The target is the ferredoxin subunit of toluene 1,2-dioxygenase from Actinomycetes.

Target sequence: MALQIACTTDDLGPEEAKLVELVGAAGTVPVAVVRDADGEFHAISDVCSHGAVSLSDGEVEGCLVECWLHGSQFDLRTGRPLQLPAIKPVPVYPVSVEDGNVLVDVDATVAVAS

Starting nanobody, numbered sequentially along the chain: QVQLQESGGGLVQPGGSLRLSCIASGRTFDKLVFGWFRQVPGKERTFVSGISTEFDYAYYVNSVKGRFTISRDRAKNTVYLQMNSLKPEDTAVYYCAAKQKGKRGMYWGQGTQVTVSS

Computed backbone of the complex, before any changes:
Amino acid sequence: MALQIACTTDDLGPEEAKLVELVGAAGTVPVAVVRDADGEFHAISDVCSHGAVSLSDGEVEGCLVECWLHGSQFDLRTGRPLQLPAIKPVPVYPVSVEDGNVLVDVDATVAVAS
Amino acid sequence: QVQLQESGGGLVQPGGSLRLSCIASGRTFDKLVFGWFRQVPGKERTFVSGISTEFDYAYYVNSVKGRFTISRDRAKNTVYLQMNSLKPEDTAVYYCAAKQKGKRGMYWGQGTQVTVSS
Repeated sequence: MALQIACTTDDLGPEEAKLVELVGAAGTVPVAVVRDADGEFHAISDVCSHGAVSLSDGEVEGCLVECWLHGSQFDLRTGRPLQLPAIKPVPVYPVSVEDGNVLVDVDATVAVAS
Repeated sequence: QVQLQESGGGLVQPGGSLRLSCIASGRTFDKLVFGWFRQVPGKERTFVSGISTEFDYAYYVNSVKGRFTISRDRAKNTVYLQMNSLKPEDTAVYYCAAKQKGKRGMYWGQGTQVTVSS
């Protein structure tokens, strides 16, 4: 699947997150769409890598989102956790903004140098 | 402020069922993240199940998957935990918990005892 409209740019202010359901090759993908403190949009898997809660329900601080159950913060650009390095990263999806729409490709992930 | 009141606990035989309820008051119910936790005496309170603010995505600890179901009734400001195929290891005090979306801090109920014994 190519890019899909996830939301509009007006749907989120700085440090706000929204849960959307997008369609991928393997079915519905729950995505946390997040606007960071600088106004840039990000898309990550909404499922915390512990598998226990929705990341879009957590606090956004700068370019980080917090899992409310475990307190781990994930970097929105890389999906990597900050406080508990043994925890697996969450998937990050490509985002672009076009004509006031936030577009996401859930069948691709942002490559992260290990 | 959010106030939570659990009910539905009790004594049940192995293999039996119980339905826990949690009525919430105070803040807007639709903006609350809910979860169920349980505590065995002398041990820490542990996560059992949670339900997201949007789309009611349900989450479970592995030991209860397939047996427990979390749900909410937004018209009644109530969260449920349907507990089927209960085992003695499920014996605990069960707590309803809530937080506001995007905020830190947890609100807790007083707990309801579930005892699974023959």

Every structure and outcome here is a computer prediction, and no binding was measured.

Problem: The binder's R104, in CDR3, forms salt bridges with the target's E59, E61 and E66. Suppose R104E were present. Would the predicted binding be poorer?

Solution: Yes, poorer. The mutant has no reliable placement on the target, probably because a negative charge is repelled by the three glutamates. The starting design remains the reference, the design each mutant is made from and compared with.

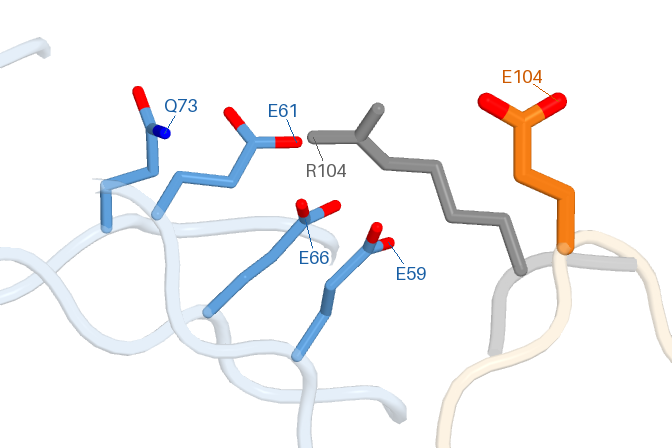
R104E with target residues E59, E61 and E66; in the close-ups, the old side chain is gray, the new one orange and the target's residues blue. These views use one predicted model apiece and draw its polar contacts as dashes; the description keeps to bonds found in a majority of the models.

Problem: The binder's F55, in CDR2, rests against the target's L19 and E21, while its Q100, in CDR3, has no consistent partner. What is the expected binding outcome of F55L with Q100I?

Solution: Probably improved binding. L55 keeps both contacts, and I100 also lacks a partner. The binder's E54 now touches the target's K18, and its K101 hydrogen-bonds to the backbone of the target's A17. The loops may sit more snugly, though neither mutation can be credited alone. This mutant becomes the reference.

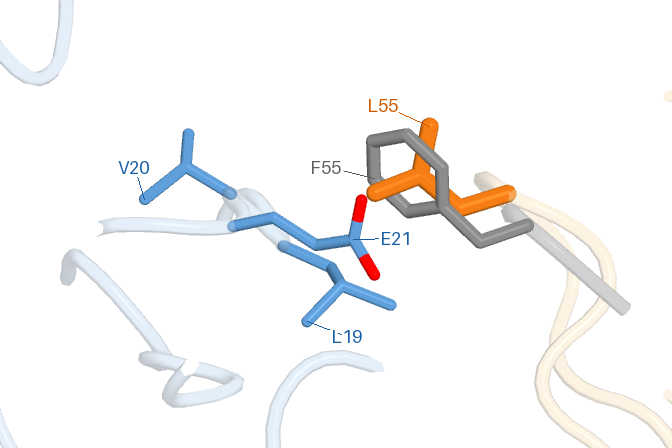
F55L with target residues L19, V20 and E21.

Problem: The binder's Y57, in CDR2, lies against the target's L19, E21 and P30 and hydrogen-bonds to E21, while R104 still pairs with the three target glutamates. Tell me whether Y57F with R104E gains or loses predicted affinity.

Solution: It loses a great deal, and the model cannot settle on a bound arrangement. Phenylalanine lacks the hydroxyl that bonded to E21, but R104E was already damaging alone, so the share of Y57F is unknown. Neither is kept.

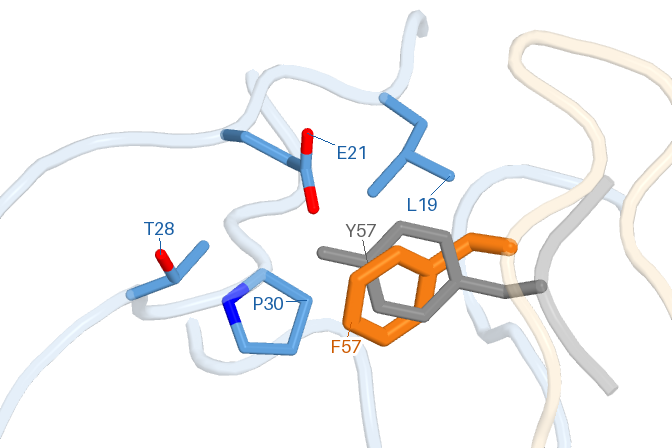
Y57F with target residues L19, E21 and P30.

Problem: Y57R replaces that same tyrosine, with its hydrogen bond to the target's E21. Is it tolerated without loss of predicted affinity?

Solution: Yes, and predicted affinity even improves. R57 still touches the target's L19 and P30 and forms a salt bridge with E21. Arginine probably suits this spot because its long stem covers the nonpolar residues while its tip meets the acid. This mutant is the new reference.

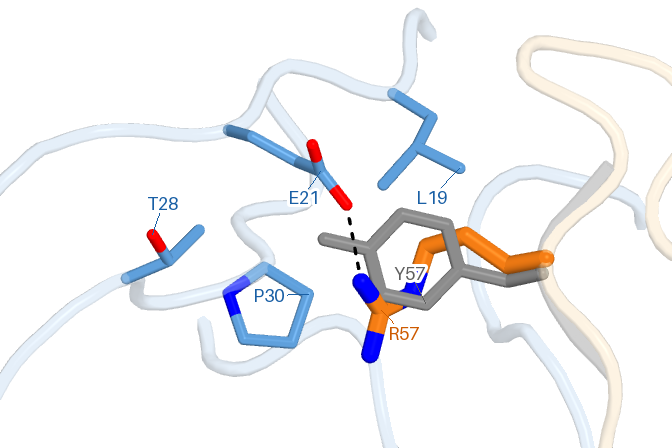
Y57R with target residues L19, E21 and P30.

Problem: The binder's Y59, in CDR2, covers the target's A52, V53 and S54 and hydrogen-bonds to its D46. Is Y59K predicted to harm or help the complex?

Solution: It is very harmful in the model, which finds no dependable docking. Even with an aspartate nearby, a thin, charged chain seems a poor substitute for a broad ring on this largely nonpolar patch. Y59 stays.

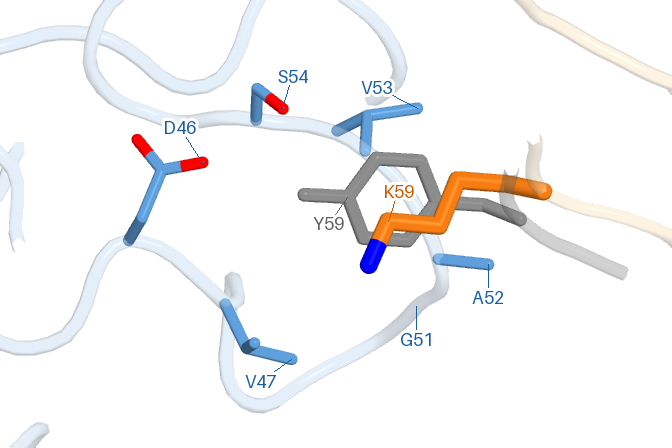
Y59K with target residues D46, A52, V53 and S54.

Problem: Besides Y59 on that patch, the binder has K99, in CDR3, which leans on the target's W68 and hydrogen-bonds to the backbone of its D57. Suppose Y59L and K99I were present. Would the predicted binding be poorer?

Solution: Yes, poorer. L59 keeps the target's A52 and V53 but not S54 or D46, and I99 keeps only W68. The binder's K101 also loses its hydrogen bond to the backbone of the target's S56. The lost polar contacts may explain this, but the two mutations cannot be separated. Both are dropped.

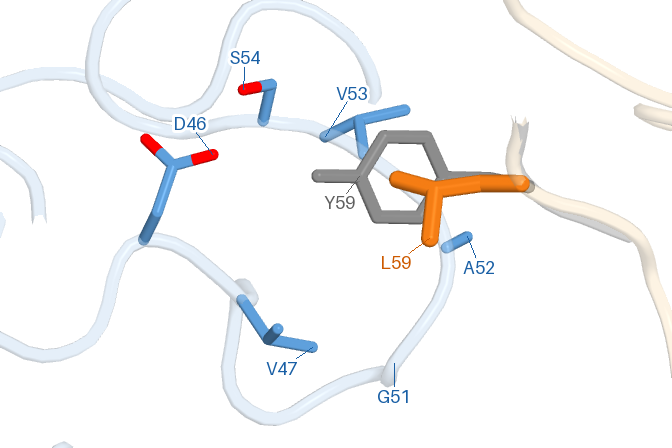
Y59L with target residues D46, A52, V53 and S54.

Problem: The binder's G102, in CDR3, shares a backbone-to-backbone hydrogen bond with the target's D57. What is the expected binding outcome of G102S?

Solution: Probably diminished binding. That bond survives, but the binder's K101 loses its bond to the target's S56 and its salt bridge with D57, and framework residue F37 loses touch with the target's W68. Even a small side chain may shift this loop, so glycine stays.

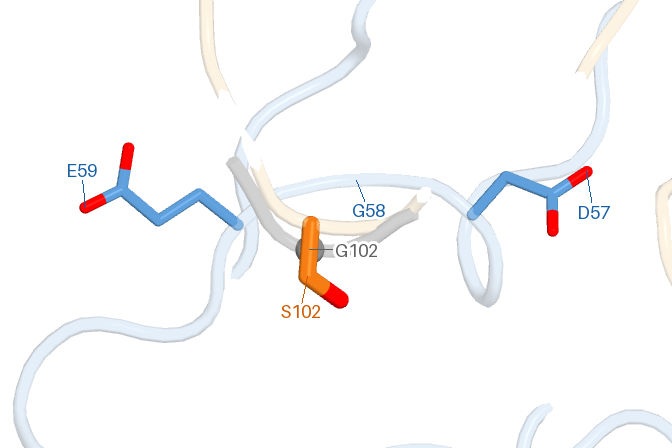
G102S with target residues D57, G58 and E59.

Problem: R104N changes the binder arginine that pairs with the target's E59, E61 and E66. Tell me whether this mutant gains or loses predicted affinity.

Solution: Neither; predicted affinity is about unchanged. N104 hydrogen-bonds to the target's E59, while the salt bridges and the contact of the binder's F37 with the target's W68 disappear. Given R104E, avoiding a negative charge here seems to matter more than supplying a positive one. The reference keeps R104.

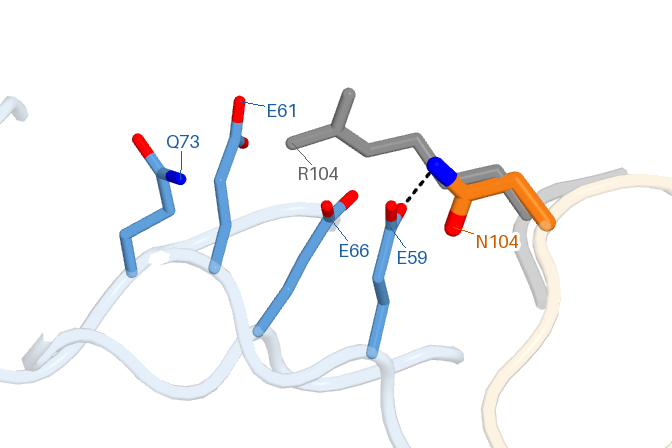
R104N with target residues E59, E61 and E66.

Problem: The binder's T53, in CDR2, hydrogen-bonds to the target's D57 through both backbone and side chain. Is T53I tolerated without loss of predicted affinity?

Solution: No, much of the predicted affinity is lost, and no trustworthy complex emerges. Isoleucine is bulkier and may crowd D57, obstructing the backbone's approach. The mutation is discarded.

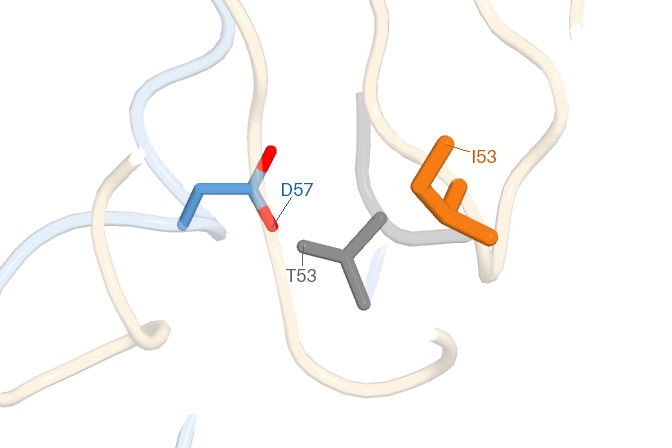
T53I with target residue D57, the mutant laid onto the earlier design's pose.

Problem: G102D alters the binder glycine whose backbone bonds to the target's D57. Is it expected to be harmful or helpful to the complex?

Solution: Very harmful, by prediction. D102 makes no lasting contact, and the binder's K101 loses its bond to the target's S56 and its salt bridge with D57. Repulsion from the target's D57 and E59 probably adds to the cost of a side chain here. The reference stands.

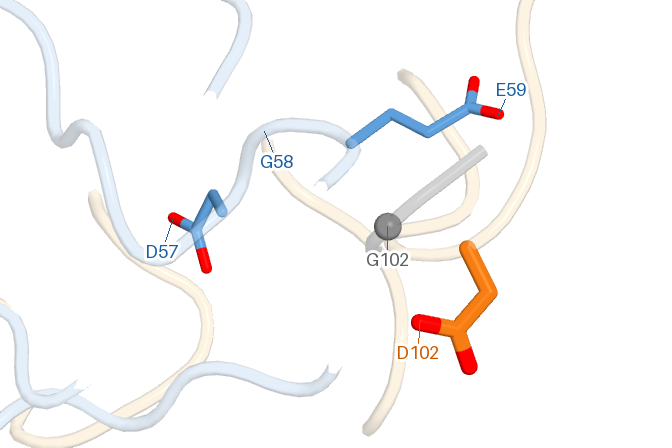
G102D with target residues D57, G58 and E59.

Problem: The binder's L55 now lies along the target's L19, V20 and E21. Suppose L55K were present. Would the modelled binder become a poorer one?

Solution: Yes, a poorer one. K55 touches L19 and E21 but loses V20, and forms no salt bridge with E21. This stretch of target strand appears to prefer nonpolar cover, and leucine is retained.

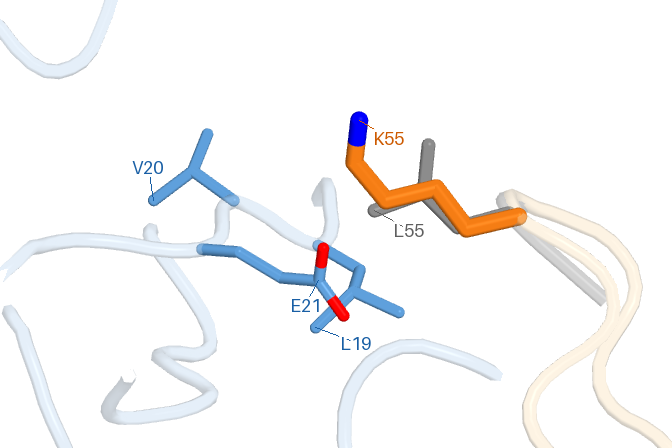
L55K with target residues L19, V20 and E21.

Problem: T53A changes the binder threonine whose backbone and side chain both bond to the target's D57. What is its expected binding outcome?

Solution: Probably improved binding. A53 keeps only the backbone bond. The binder's F37 also loses the target's W68, and its K101 loses the salt bridge with D57, so the contacts do not explain the gain. Together with T53I, the result suggests that small size matters more than a hydroxyl. This mutant becomes the reference.

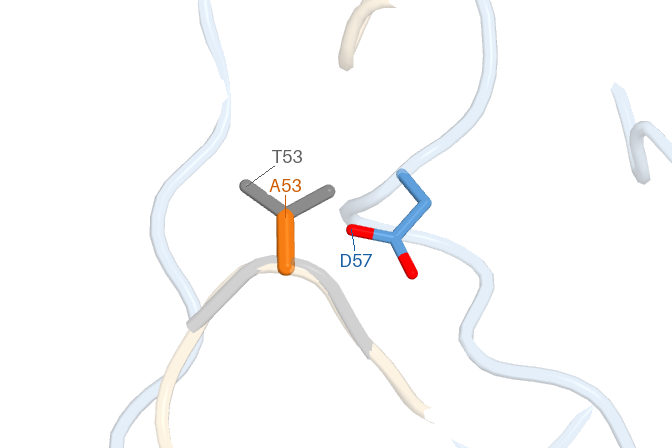
T53A with target residue D57.

Problem: The binder's R57 spans the target's L19 and P30 and pairs with its E21. Tell me whether R57S gains or loses predicted affinity.

Solution: Predicted affinity falls sharply. S57 only grazes L19 and E21. Serine is probably too short to replace either the nonpolar contact or the salt bridge, so arginine remains.

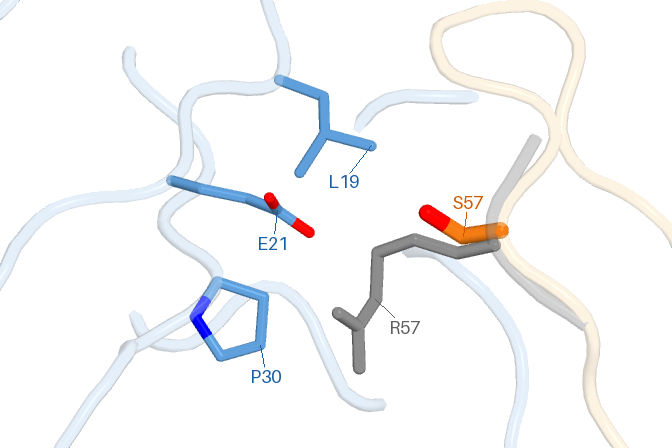
R57S with target residues L19, E21 and P30.

Problem: The binder's K99 touches the target's W68 and D57 backbone, and its R104 pairs with the target's E59, E61 and E66. Is K99G with R104H tolerated without loss of predicted affinity?

Solution: No, predicted affinity is lost. G99 hardly reaches W68, and H104 trades the salt bridges for a hydrogen bond to E66. Since R104N was tolerated, uncovering W68 is a plausible cause, but neither mutation is tried alone. Neither is carried forward.

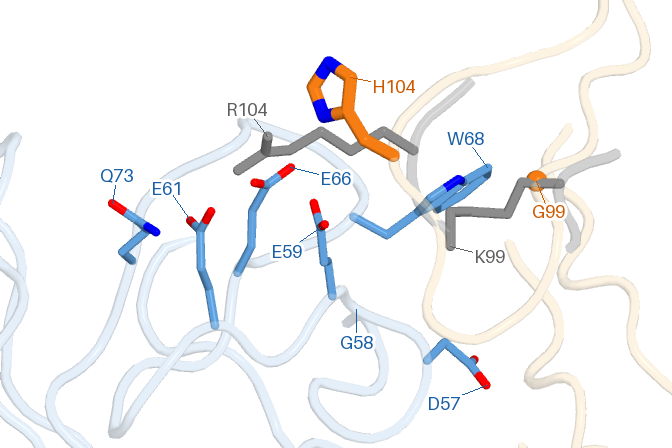
K99G and R104H with target residues D57, E59, E61, E66 and W68.

Problem: K99V changes only the binder lysine that contacts the target's W68 and D57 backbone. Is it predicted to be harmful or helpful?

Solution: Neither; it is roughly neutral in the model. V99 loses the hydrogen bond but still meets W68, suggesting that nonpolar contact with the tryptophan is enough here. The reference keeps K99.

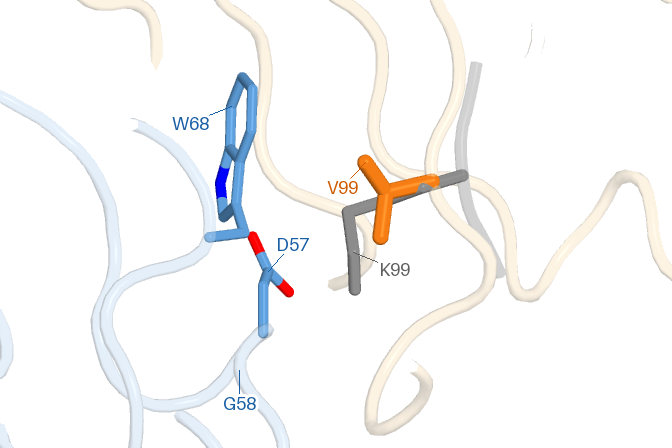
K99V with target residues D57 and W68.

Problem: The binder's G102 still bonds to the backbone of the target's D57. Suppose G102K were present. Would the predicted binding be poorer?

Solution: Yes, far poorer. K102 loses that bond and touches the target's E16 instead, while the binder's K101 loses its bond to the target's S56. With neutral, acidic and basic replacements all faring worse, the loop probably needs glycine's compactness or flexibility. Glycine stays.

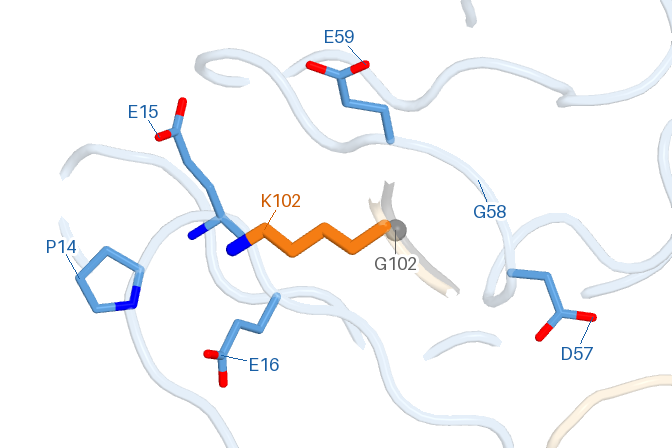
G102K with target residues E16, D57 and E59.

Problem: The binder's E54, in CDR2, rests on the target's L19 and hydrogen-bonds to its backbone. What is the expected binding outcome of E54V?

Solution: Probably much diminished binding, with no well-defined position on the target. Valine's side chain cannot make that hydrogen bond, which may anchor CDR2 to the strand. E54 is kept.

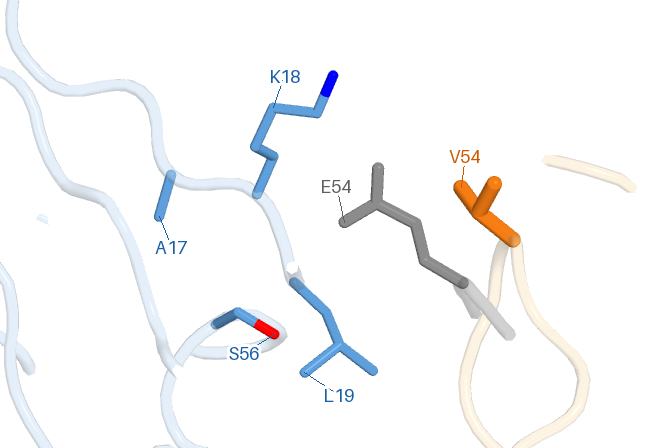
E54V with target residues A17, K18 and L19.

Problem: The binder's S52, in CDR2, only brushes the target's L19, S54 and D57. Tell me whether S52K gains or loses predicted affinity.

Solution: It loses heavily, and the modelled placement becomes unreliable. Light contact need not mean spare room: serine probably occupies a gap too tight for lysine. The reference is unchanged.

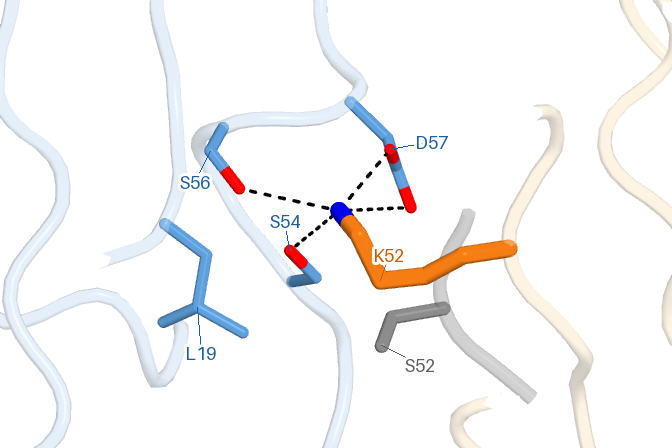
S52K with target residues L19, S54 and D57.

Problem: The binder's S52 sits in that gap, and its E54 bonds to the backbone of the target's L19. Is S52P with E54L tolerated without loss of predicted affinity?

Solution: No, the predicted loss is large, and no convincing complex forms. Leucine, like valine, cannot make the side-chain hydrogen bond, and proline may distort CDR2. Either could be responsible, and both are dropped.

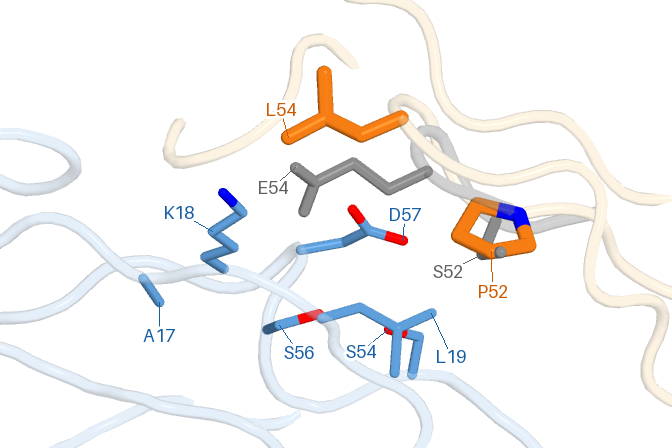
S52P and E54L with target residues K18, L19, S54 and D57.

The best design overall carries T53A, F55L, Y57R and Q100I. It is predicted to bind far better than the starting design, with moderate confidence in the modelled interface.

Final sequence: QVQLQESGGGLVQPGGSLRLSCIASGRTFDKLVFGWFRQVPGKERTFVSGISAELDRAYYVNSVKGRFTISRDRAKNTVYLQMNSLKPEDTAVYYCAAKIKGKRGMYWGQGTQVTVSS

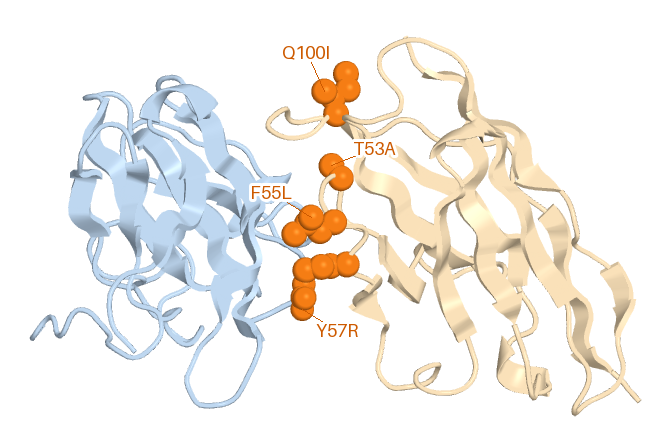
The final complex, with the target pale blue, the binder pale orange and the side chains that differ from the start as orange spheres.

For this target, the predictions favor a CDR2 fitted closely to the target's strand from L19 to E21. On the binder, that means glutamate at 54 for the backbone hydrogen bond, a nonpolar residue such as leucine at 55, and arginine at 57 to touch the target's L19 and P30 while pairing with E21. They also favor tyrosine at binder position 59, over the target's A52, V53 and S54.

Near the target's D57, they favor small binder residues: serine at 52, alanine at 53 and glycine at 102, the last two bonding through their backbones. Binder position 99 accepts lysine or valine against the target's W68, and 104 accepts arginine or asparagine beside the target's glutamates. The binder's V33, F37, F47 and M106 cover the target's W68 and L69, and its K101 bonds to the target's backbone, but these positions were never varied.

The predictions argue against bulk at binder positions 52 and 53, any side chain at 102, a nonpolar residue at 54, lysine at 55 or 59, a short side chain at 57, and a negative charge at 104.